# Designing an antibody against 2-oxoglutarate ferredoxin oxidoreductase subunit delta

Our target is the delta subunit of a bacterial 2-oxoglutarate ferredoxin oxidoreductase.

Target sequence: MAKVSILEKYCKSCGLCIDVCPKKLLEIGDKSNQKGYFTVICKDQDKCTGCALCGMVCPDVAIEVYK

Starting antibody Fv, numbered sequentially along each chain: VH: QVQLVQSGAEVKKPGSSVKVSCKASGGSSSNPVISWVRQAPGQGLEWMGRILPSFGVANYAQKFQGRVTITADESTSTAYMELSSLRSEDTAVYYCASSDLREHIRPSDLGIWGQGTMVTVSS VL: DIQMTQSPSSLSASVGDRVTITCRASQGIRHFLAWYQQKPGKAPKLLIYDASNLLTGVPSRFSGSGSGTDFTFTISSLQPEDIATYYCQQSRKRPLTFGGGTKVEIK

Predicted structure:
């Protein structure tokens, strides 16, 4: 099944992944990383289709998508 | 430094459409996000939507859903906003705006603005 | 939609005065708030992002504070060139929404 993983240490809270997700599964979460950025989370992994648009758009290479 | 240059002022009749262009030039602009914001005379700012030109993905404020179309042409570094079924209350200055993600400013923080395009809707 | 209520709608102050503008969000927006300055006939100019971070080149007399729903923008010593309308903007949630603006004038 498809899964999206956010590499918290690299996330800079830019929000582009939220824009491109066709299922609107991503949001900025409540947890900050060591650099002070609130990291993105996936609200419902079960609905992820594995399209990888979020990984392709991330300028910090903070998102991995598994099928 | 990235600059946003918009098309000129327009006068439109009610019921017609307007299409405003926003050309990005200068600097490095990898992965720009272009937002559209309008301001009626003497009024505040109103966000209309934005586009990620490299992906062709646009998002709209619900107030404009169905009447606004935001597009982009990567080959000319130009974004477009088209508003249909114009009414007198659509008379406003229309701005395009963006941010530079490499400066750690998020896409929603609008640091670069076009000069604005006055659209007047009158019979 | 998150509504941003900005007050006052206008104010008049003397050069050198401390000016304070408040912005209240209808729901929590954490620190995702920006402040803009707009002079007549010009596009808005971003001054502050993430509630309190000044953009490079913005004078230190400008500051911002707050989190959650209540935010404050301060000009510590008003200068003649600060005559403008100031707007807050939340970016926690789409659509992005602006406060109604505060027009600042010199007495």

All structures and binding effects here were computed, not observed in experiments.

## Design 1

We begin in CDR-H2, with threonine in place of both heavy Phe55 and heavy Val57. The modelled interaction got weaker, and the antibody could not be placed reliably. Heavy Phe55 had rested against the target's Leu53, Met56 and Val57, and heavy Val57 against target Val20. Hydroxyl groups may suit this hydrophobic, helical surface poorly, though we cannot blame either mutation alone.

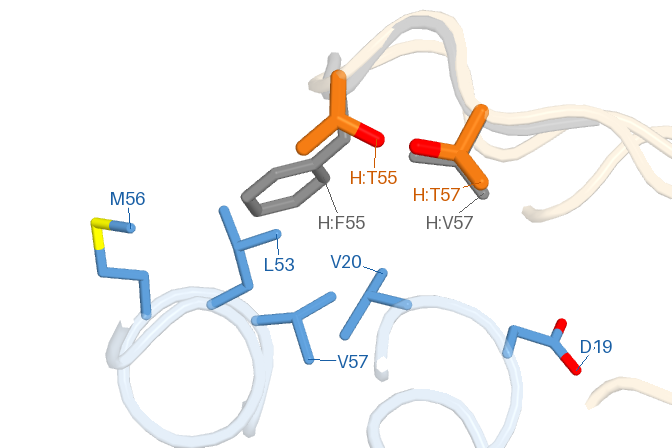
Threonine in place of heavy Phe55 and Val57, overlaid on the earlier pose near target Val20, Leu53, Met56 and Val57, with old side chains gray, new ones orange and target residues blue. Throughout, dashed lines are the polar contacts of just the one model drawn; a bond that most other predictions lack is treated as absent in the text.

## Design 2

Next came isoleucine in place of heavy Val57, which left the modelled interaction about the same. Both side chains leaned on target Val20. They are similarly branched and nonpolar, and the extra carbon apparently added little. The starting antibody remained the current lead.

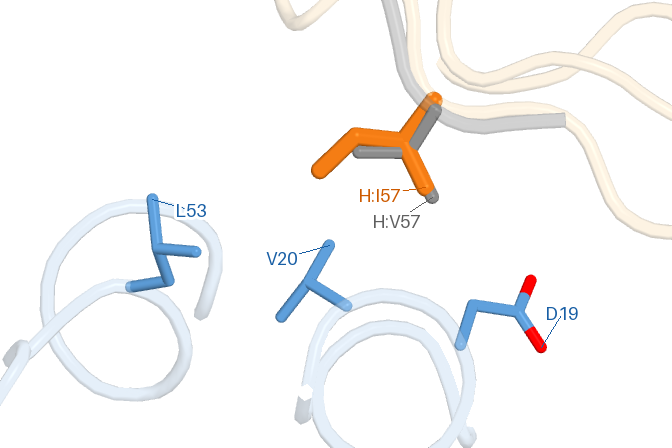
Isoleucine in place of heavy Val57, near target Asp19, Val20 and Leu53.

## Design 3

Now to CDR-H3, where serine in place of heavy Pro107 outperformed the starting antibody in silico. Proline had simply nestled against target Cys14 and Leu16. Serine kept the Leu16 contact and added a backbone-to-backbone hydrogen bond with Cys14 and a hydrogen bond to Asp19.

Why might that help? Serine offers a backbone NH and a hydroxyl, both of which proline lacks. Next door, heavy Arg106 also gained a hydrogen bond to target Ser13, although light Arg94 lost its salt bridge to target Asp19 and ended up near the like-charged Lys24. This design became the current lead.

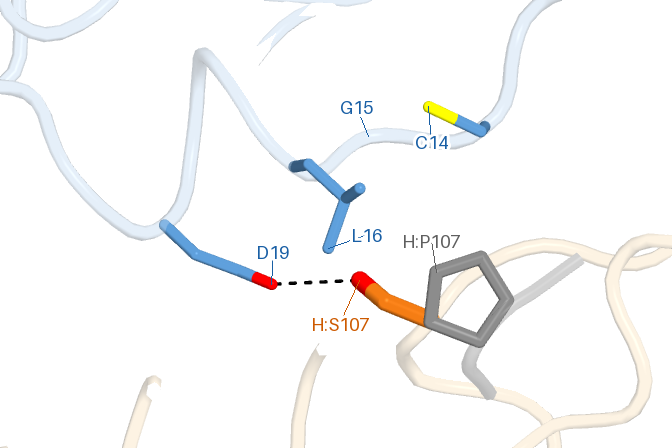
Serine in place of heavy Pro107, near target Cys14, Leu16 and Asp19.

## Design 4

With lysine in place of light Arg30, in CDR-L1, the design was about level with the current lead in silico. Arginine had hydrogen-bonded to the backbone of target Ile28 and Gly29 and formed a salt bridge with Asp30. Lysine kept only the bridge and settled against Phe38. Light Arg92 picked up bonds to target Ile28 and Asp30, perhaps compensating. The mutation was not kept.

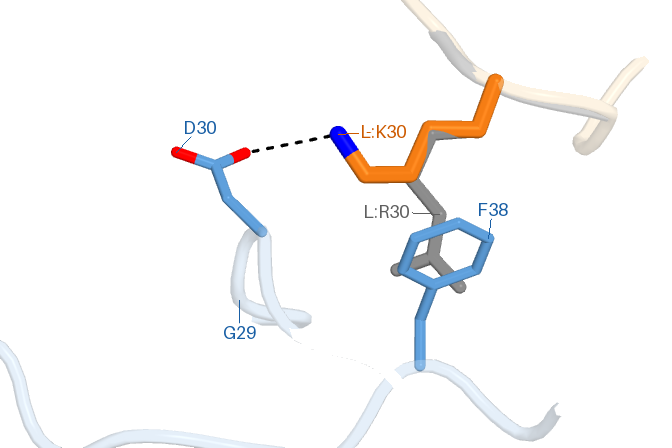
Lysine in place of light Arg30, near target Gly29, Asp30 and Phe38, with the old binder overlaid on the new pose.

## Design 5

Serine in place of heavy Arg106, in CDR-H3, made the modelled interaction far weaker. Arginine had hydrogen-bonded to target Ser13, including its backbone, while lying against Cys14 and Ile28. No dependable binding arrangement emerged for the mutant. Serine is probably too short to span this site, and arginine stayed.

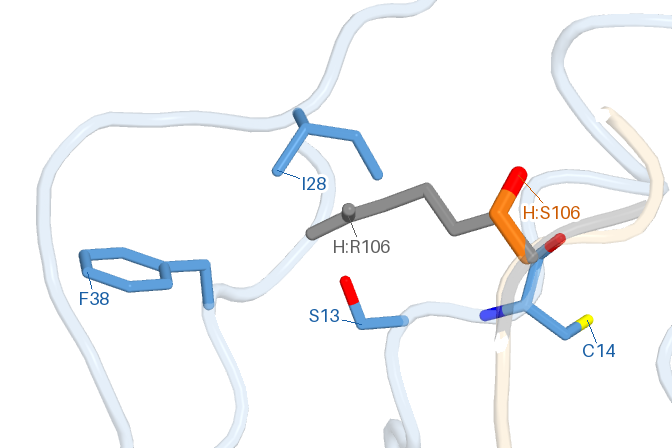
Serine in place of heavy Arg106, overlaid on the earlier pose near target Ser13, Cys14 and Ile28.

## Design 6

Back in CDR-H2, threonine in place of heavy Leu52 underperformed the current lead in silico by a wide margin. Leucine had covered target Asp19 and Val20, while the mutant's position on the target was uncertain. In these surroundings, a shorter, more polar side chain may have fitted the helix poorly. Leucine was retained.

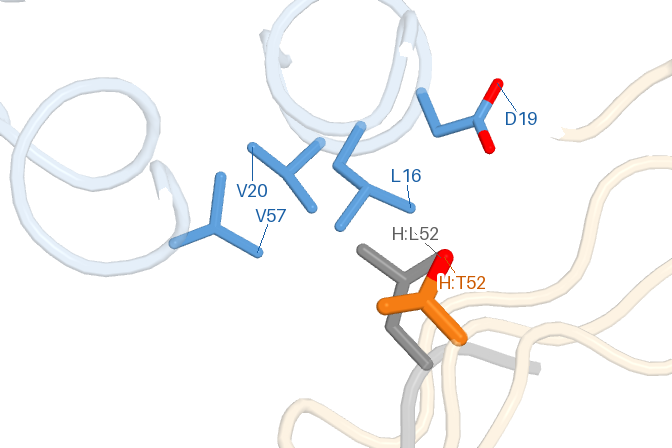
Threonine in place of heavy Leu52, near target Leu16, Asp19 and Val20.

## Design 7

This design paired threonine in place of heavy Leu52 with tyrosine in place of heavy Ile105, in CDR-H3. The modelled interaction got weaker. Threonine reached target Val20 but no longer Asp19, and tyrosine, like isoleucine, only grazed Cys14. Heavy Arg106 also lost a hydrogen bond to target Ser13. The setback was smaller than with threonine alone, so tyrosine may have softened it, although its own contacts do not show how. Neither mutation was carried forward.

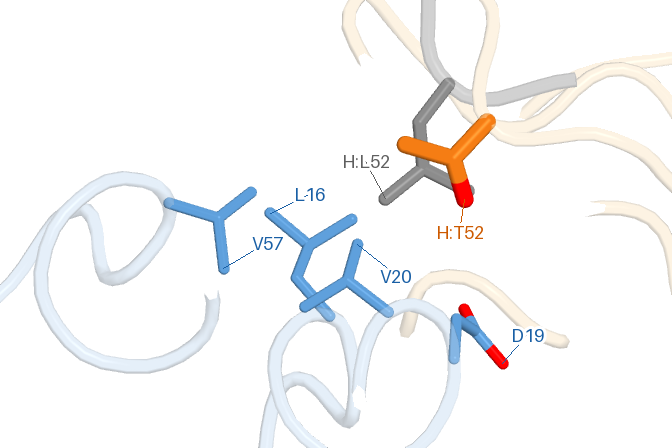
Threonine in place of heavy Leu52, near target Leu16, Asp19 and Val20.

## Design 8

What about proline in place of heavy Leu101, in CDR-H3? The modelled interaction became much weaker. Leucine had made a hydrophobic contact with target Leu16, and the mutant yielded no trustworthy pose. Proline has less reach and restricts the backbone, so it may have disturbed the whole loop. The current lead stood.

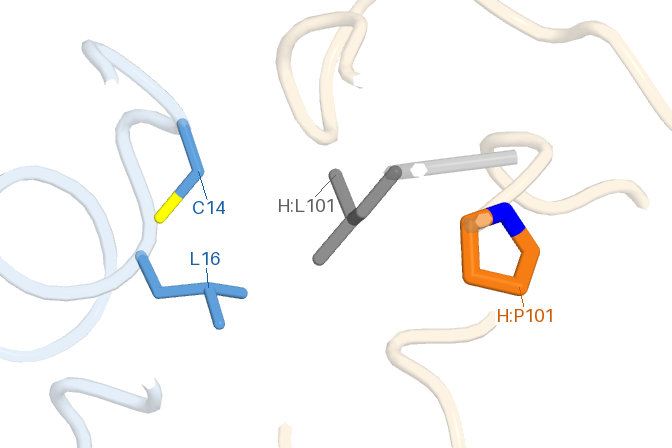
Proline in place of heavy Leu101, overlaid on the earlier pose near target Cys14 and Leu16.

## Design 9

Lysine in place of heavy Arg106 underperformed in silico. It touched target Ser13, but without arginine's hydrogen bonds or its contacts with Cys14 and Ile28. Positive charge alone seems insufficient here. Arginine's broad, flat guanidinium group can donate hydrogen bonds in an arrangement that lysine's amine cannot copy, and the current lead kept it.

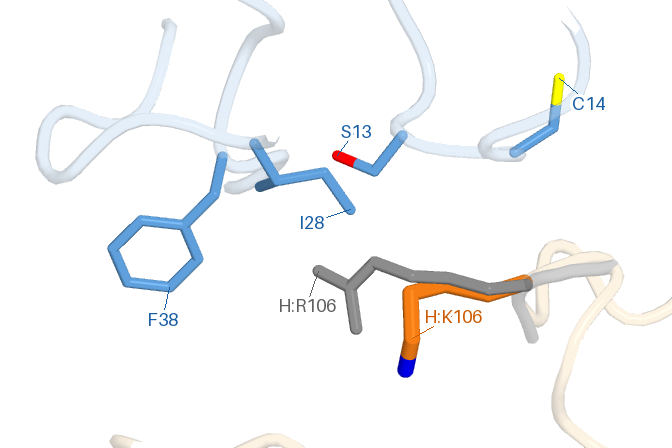
Lysine in place of heavy Arg106, near target Ser13, Cys14 and Ile28.

## Design 10

Here we have valine in place of heavy Phe55, together with tyrosine in place of heavy Ile105. The modelled interaction got stronger. Valine kept phenylalanine's contacts with target Leu53, Met56 and Val57, so this patch did not appear to need an aromatic ring. Tyrosine had no consistent partner, where isoleucine had brushed Cys14. Heavy Ser107 gained a further hydrogen bond to the target's Cys14 backbone.

We cannot divide the credit between these mutations. Both joined heavy Ser107 in the current lead.

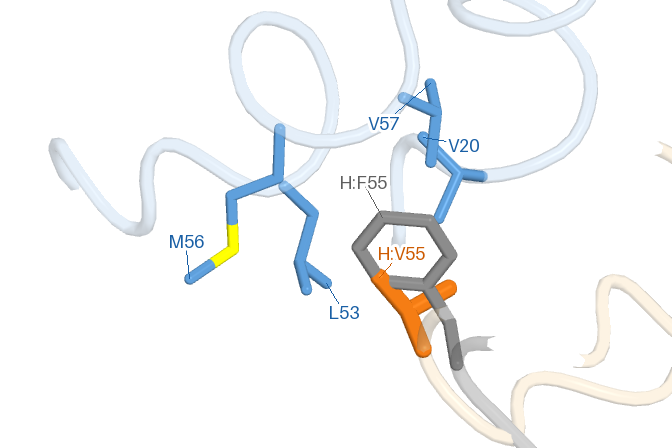
Valine in place of heavy Phe55, near target Leu53, Met56 and Val57.

## Design 11

Phenylalanine in place of heavy Arg106 left the modelled interaction far weaker. The ring only skimmed target Ser13, losing arginine's hydrogen bonds and its contacts with Cys14 and Ile28. Heavy Leu101 also came away from target Cys14 and Leu16. Bulk without hydrogen-bond donors appears to be a poor match for this loop, and the mutation was dropped.

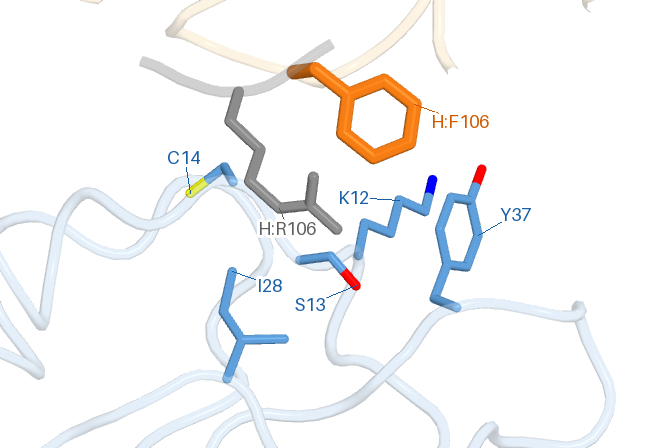
Phenylalanine in place of heavy Arg106, near target Ser13, Cys14 and Ile28.

## Design 12

Threonine in place of heavy Leu52 returned, now alongside heavy Val55 and Tyr105, and it outperformed the current lead in silico. Leucine had touched target Leu16, Asp19, Val20 and Val57. Threonine touched only Val20, but heavy Val55 now reached that residue too.

Notice that this design differed from design 7 only at heavy position 55. Threonine's value therefore seems to depend on its neighbor, perhaps because the smaller pair sits better against the target's helices. This became the current lead.

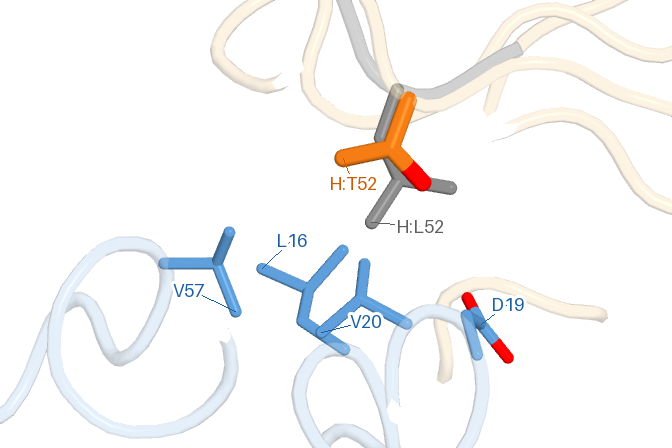
Threonine in place of heavy Leu52, near target Leu16, Asp19, Val20 and Val57.

## Design 13

Isoleucine in place of heavy Val57 was then combined with lysine in place of light Arg30. Together they underperformed in silico. Isoleucine preserved the contact with target Val20. Lysine exchanged arginine's hydrogen bonds to the Ile28 and Gly29 backbone for an Asp30 salt bridge and contact with Phe38. Heavy Val55 also lost touch with target Met56. Each mutation had been neutral in an earlier setting, and this comparison could not separate them. Neither was kept.

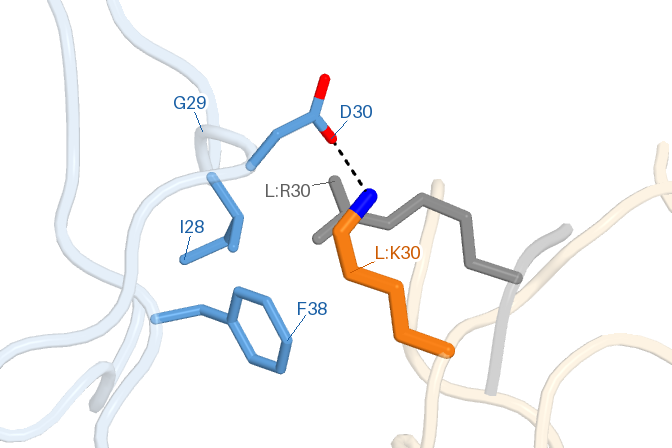
Lysine in place of light Arg30, near target Ile28, Gly29, Asp30 and Phe38.

## Design 14

When serine in place of heavy Arg106 was tried on the current lead, the modelled interaction got far weaker. Serine touched target Cys14 but lacked arginine's hydrogen bonds to Ser13 and its contact with Ile28. Heavy Ser107 also lost its bond to target Asp19, suggesting that arginine helps position its neighbor. New contacts elsewhere did not make up the difference, and arginine remained.

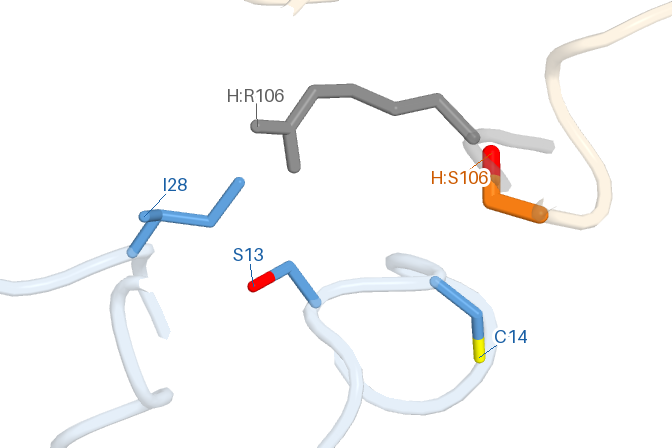
Serine in place of heavy Arg106, near target Ser13, Cys14 and Ile28.

## Design 15

In CDR-L1, asparagine in place of light His31 underperformed in silico. Histidine had rested against target Phe38, whereas asparagine found no lasting contact. A flat ring probably complements that aromatic side chain better than a small amide does. Heavy Leu101 also lost contact with target Leu16, and the current lead was unchanged.

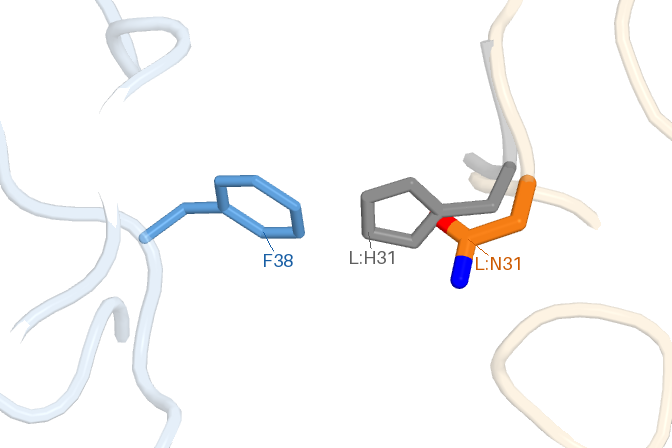
Asparagine in place of light His31, near target Phe38.

## Design 16

With lysine in place of light Arg30 as the only mutation to the current lead, the modelled interaction got weaker. Lysine again met target Asp30 and Phe38, giving up the backbone hydrogen bonds to Ile28 and Gly29. Heavy Val55, Leu101 and Arg106 each lost contacts too. The same mutation was neutral in design 4, so its cost seems to depend on the rest of the interface. It was not kept.

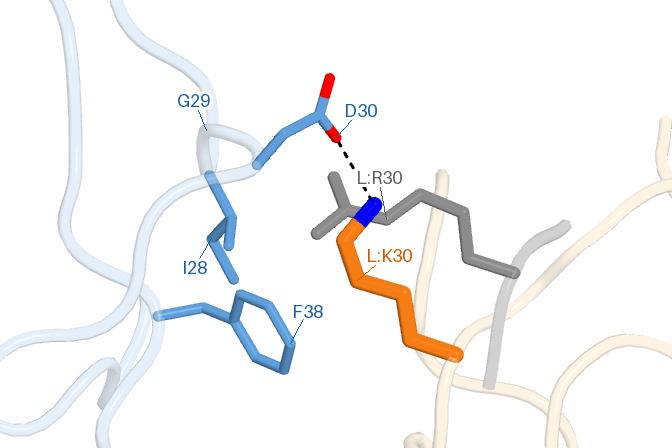
Lysine in place of light Arg30, near target Ile28, Gly29, Asp30 and Phe38.

## The final design

Design 12 was the best overall, carrying heavy Thr52, Val55, Tyr105 and Ser107 with an unchanged light chain. It far outperformed the starting antibody in silico, although confidence in its predicted interface was only moderate.

Final sequence: VH: QVQLVQSGAEVKKPGSSVKVSCKASGGSSSNPVISWVRQAPGQGLEWMGRITPSVGVANYAQKFQGRVTITADESTSTAYMELSSLRSEDTAVYYCASSDLREHYRSSDLGIWGQGTMVTVSS VL: DIQMTQSPSSLSASVGDRVTITCRASQGIRHFLAWYQQKPGKAPKLLIYDASNLLTGVPSRFSGSGSGTDFTFTISSLQPEDIATYYCQQSRKRPLTFGGGTKVEIK

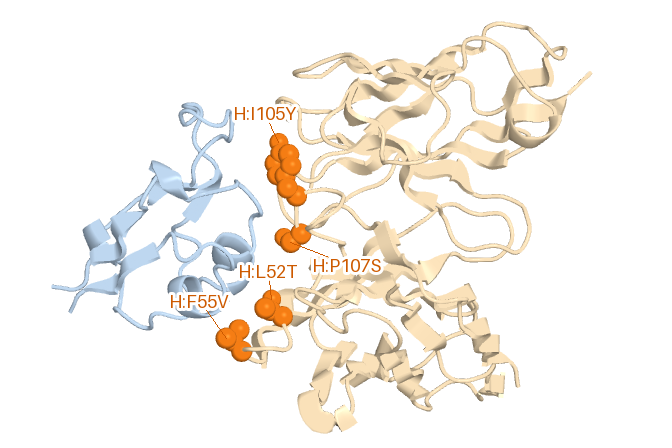
The whole final complex, with the target pale blue, the binder pale orange and side chains that differ from the start as orange spheres.

## What the target wants from a binder

At the target's Ser13 and Cys14, the predictions favored hydrogen bonding. Heavy position 106 did best with arginine, which also reached target Ile28. Heavy 107 preferred serine to proline, bonding to target Cys14 and Asp19. Nearby, heavy Leu101 covered target Leu16, and heavy Arg50 kept a salt bridge to target Asp19, though that arginine was never varied.

Over target Val20, Leu53, Met56 and Val57, the predictions favored compact, largely nonpolar side chains: valine at heavy 55 and 57, with threonine at 52. That threonine helped only once Val55 and Tyr105 were present. Tyr105 finally lay against target Tyr37, but its separate contribution remained uncertain.

On the light chain, they favored arginine at 30 for the target's Ile28 and Gly29 backbone, and histidine at 31 against target Phe38.

The predictions argued against serine, lysine or phenylalanine at heavy 106, proline at heavy 101, threonine at both heavy 55 and 57, and threonine at heavy 52 beside Phe55. In the final setting, they also disfavored lysine at light 30 and asparagine at light 31.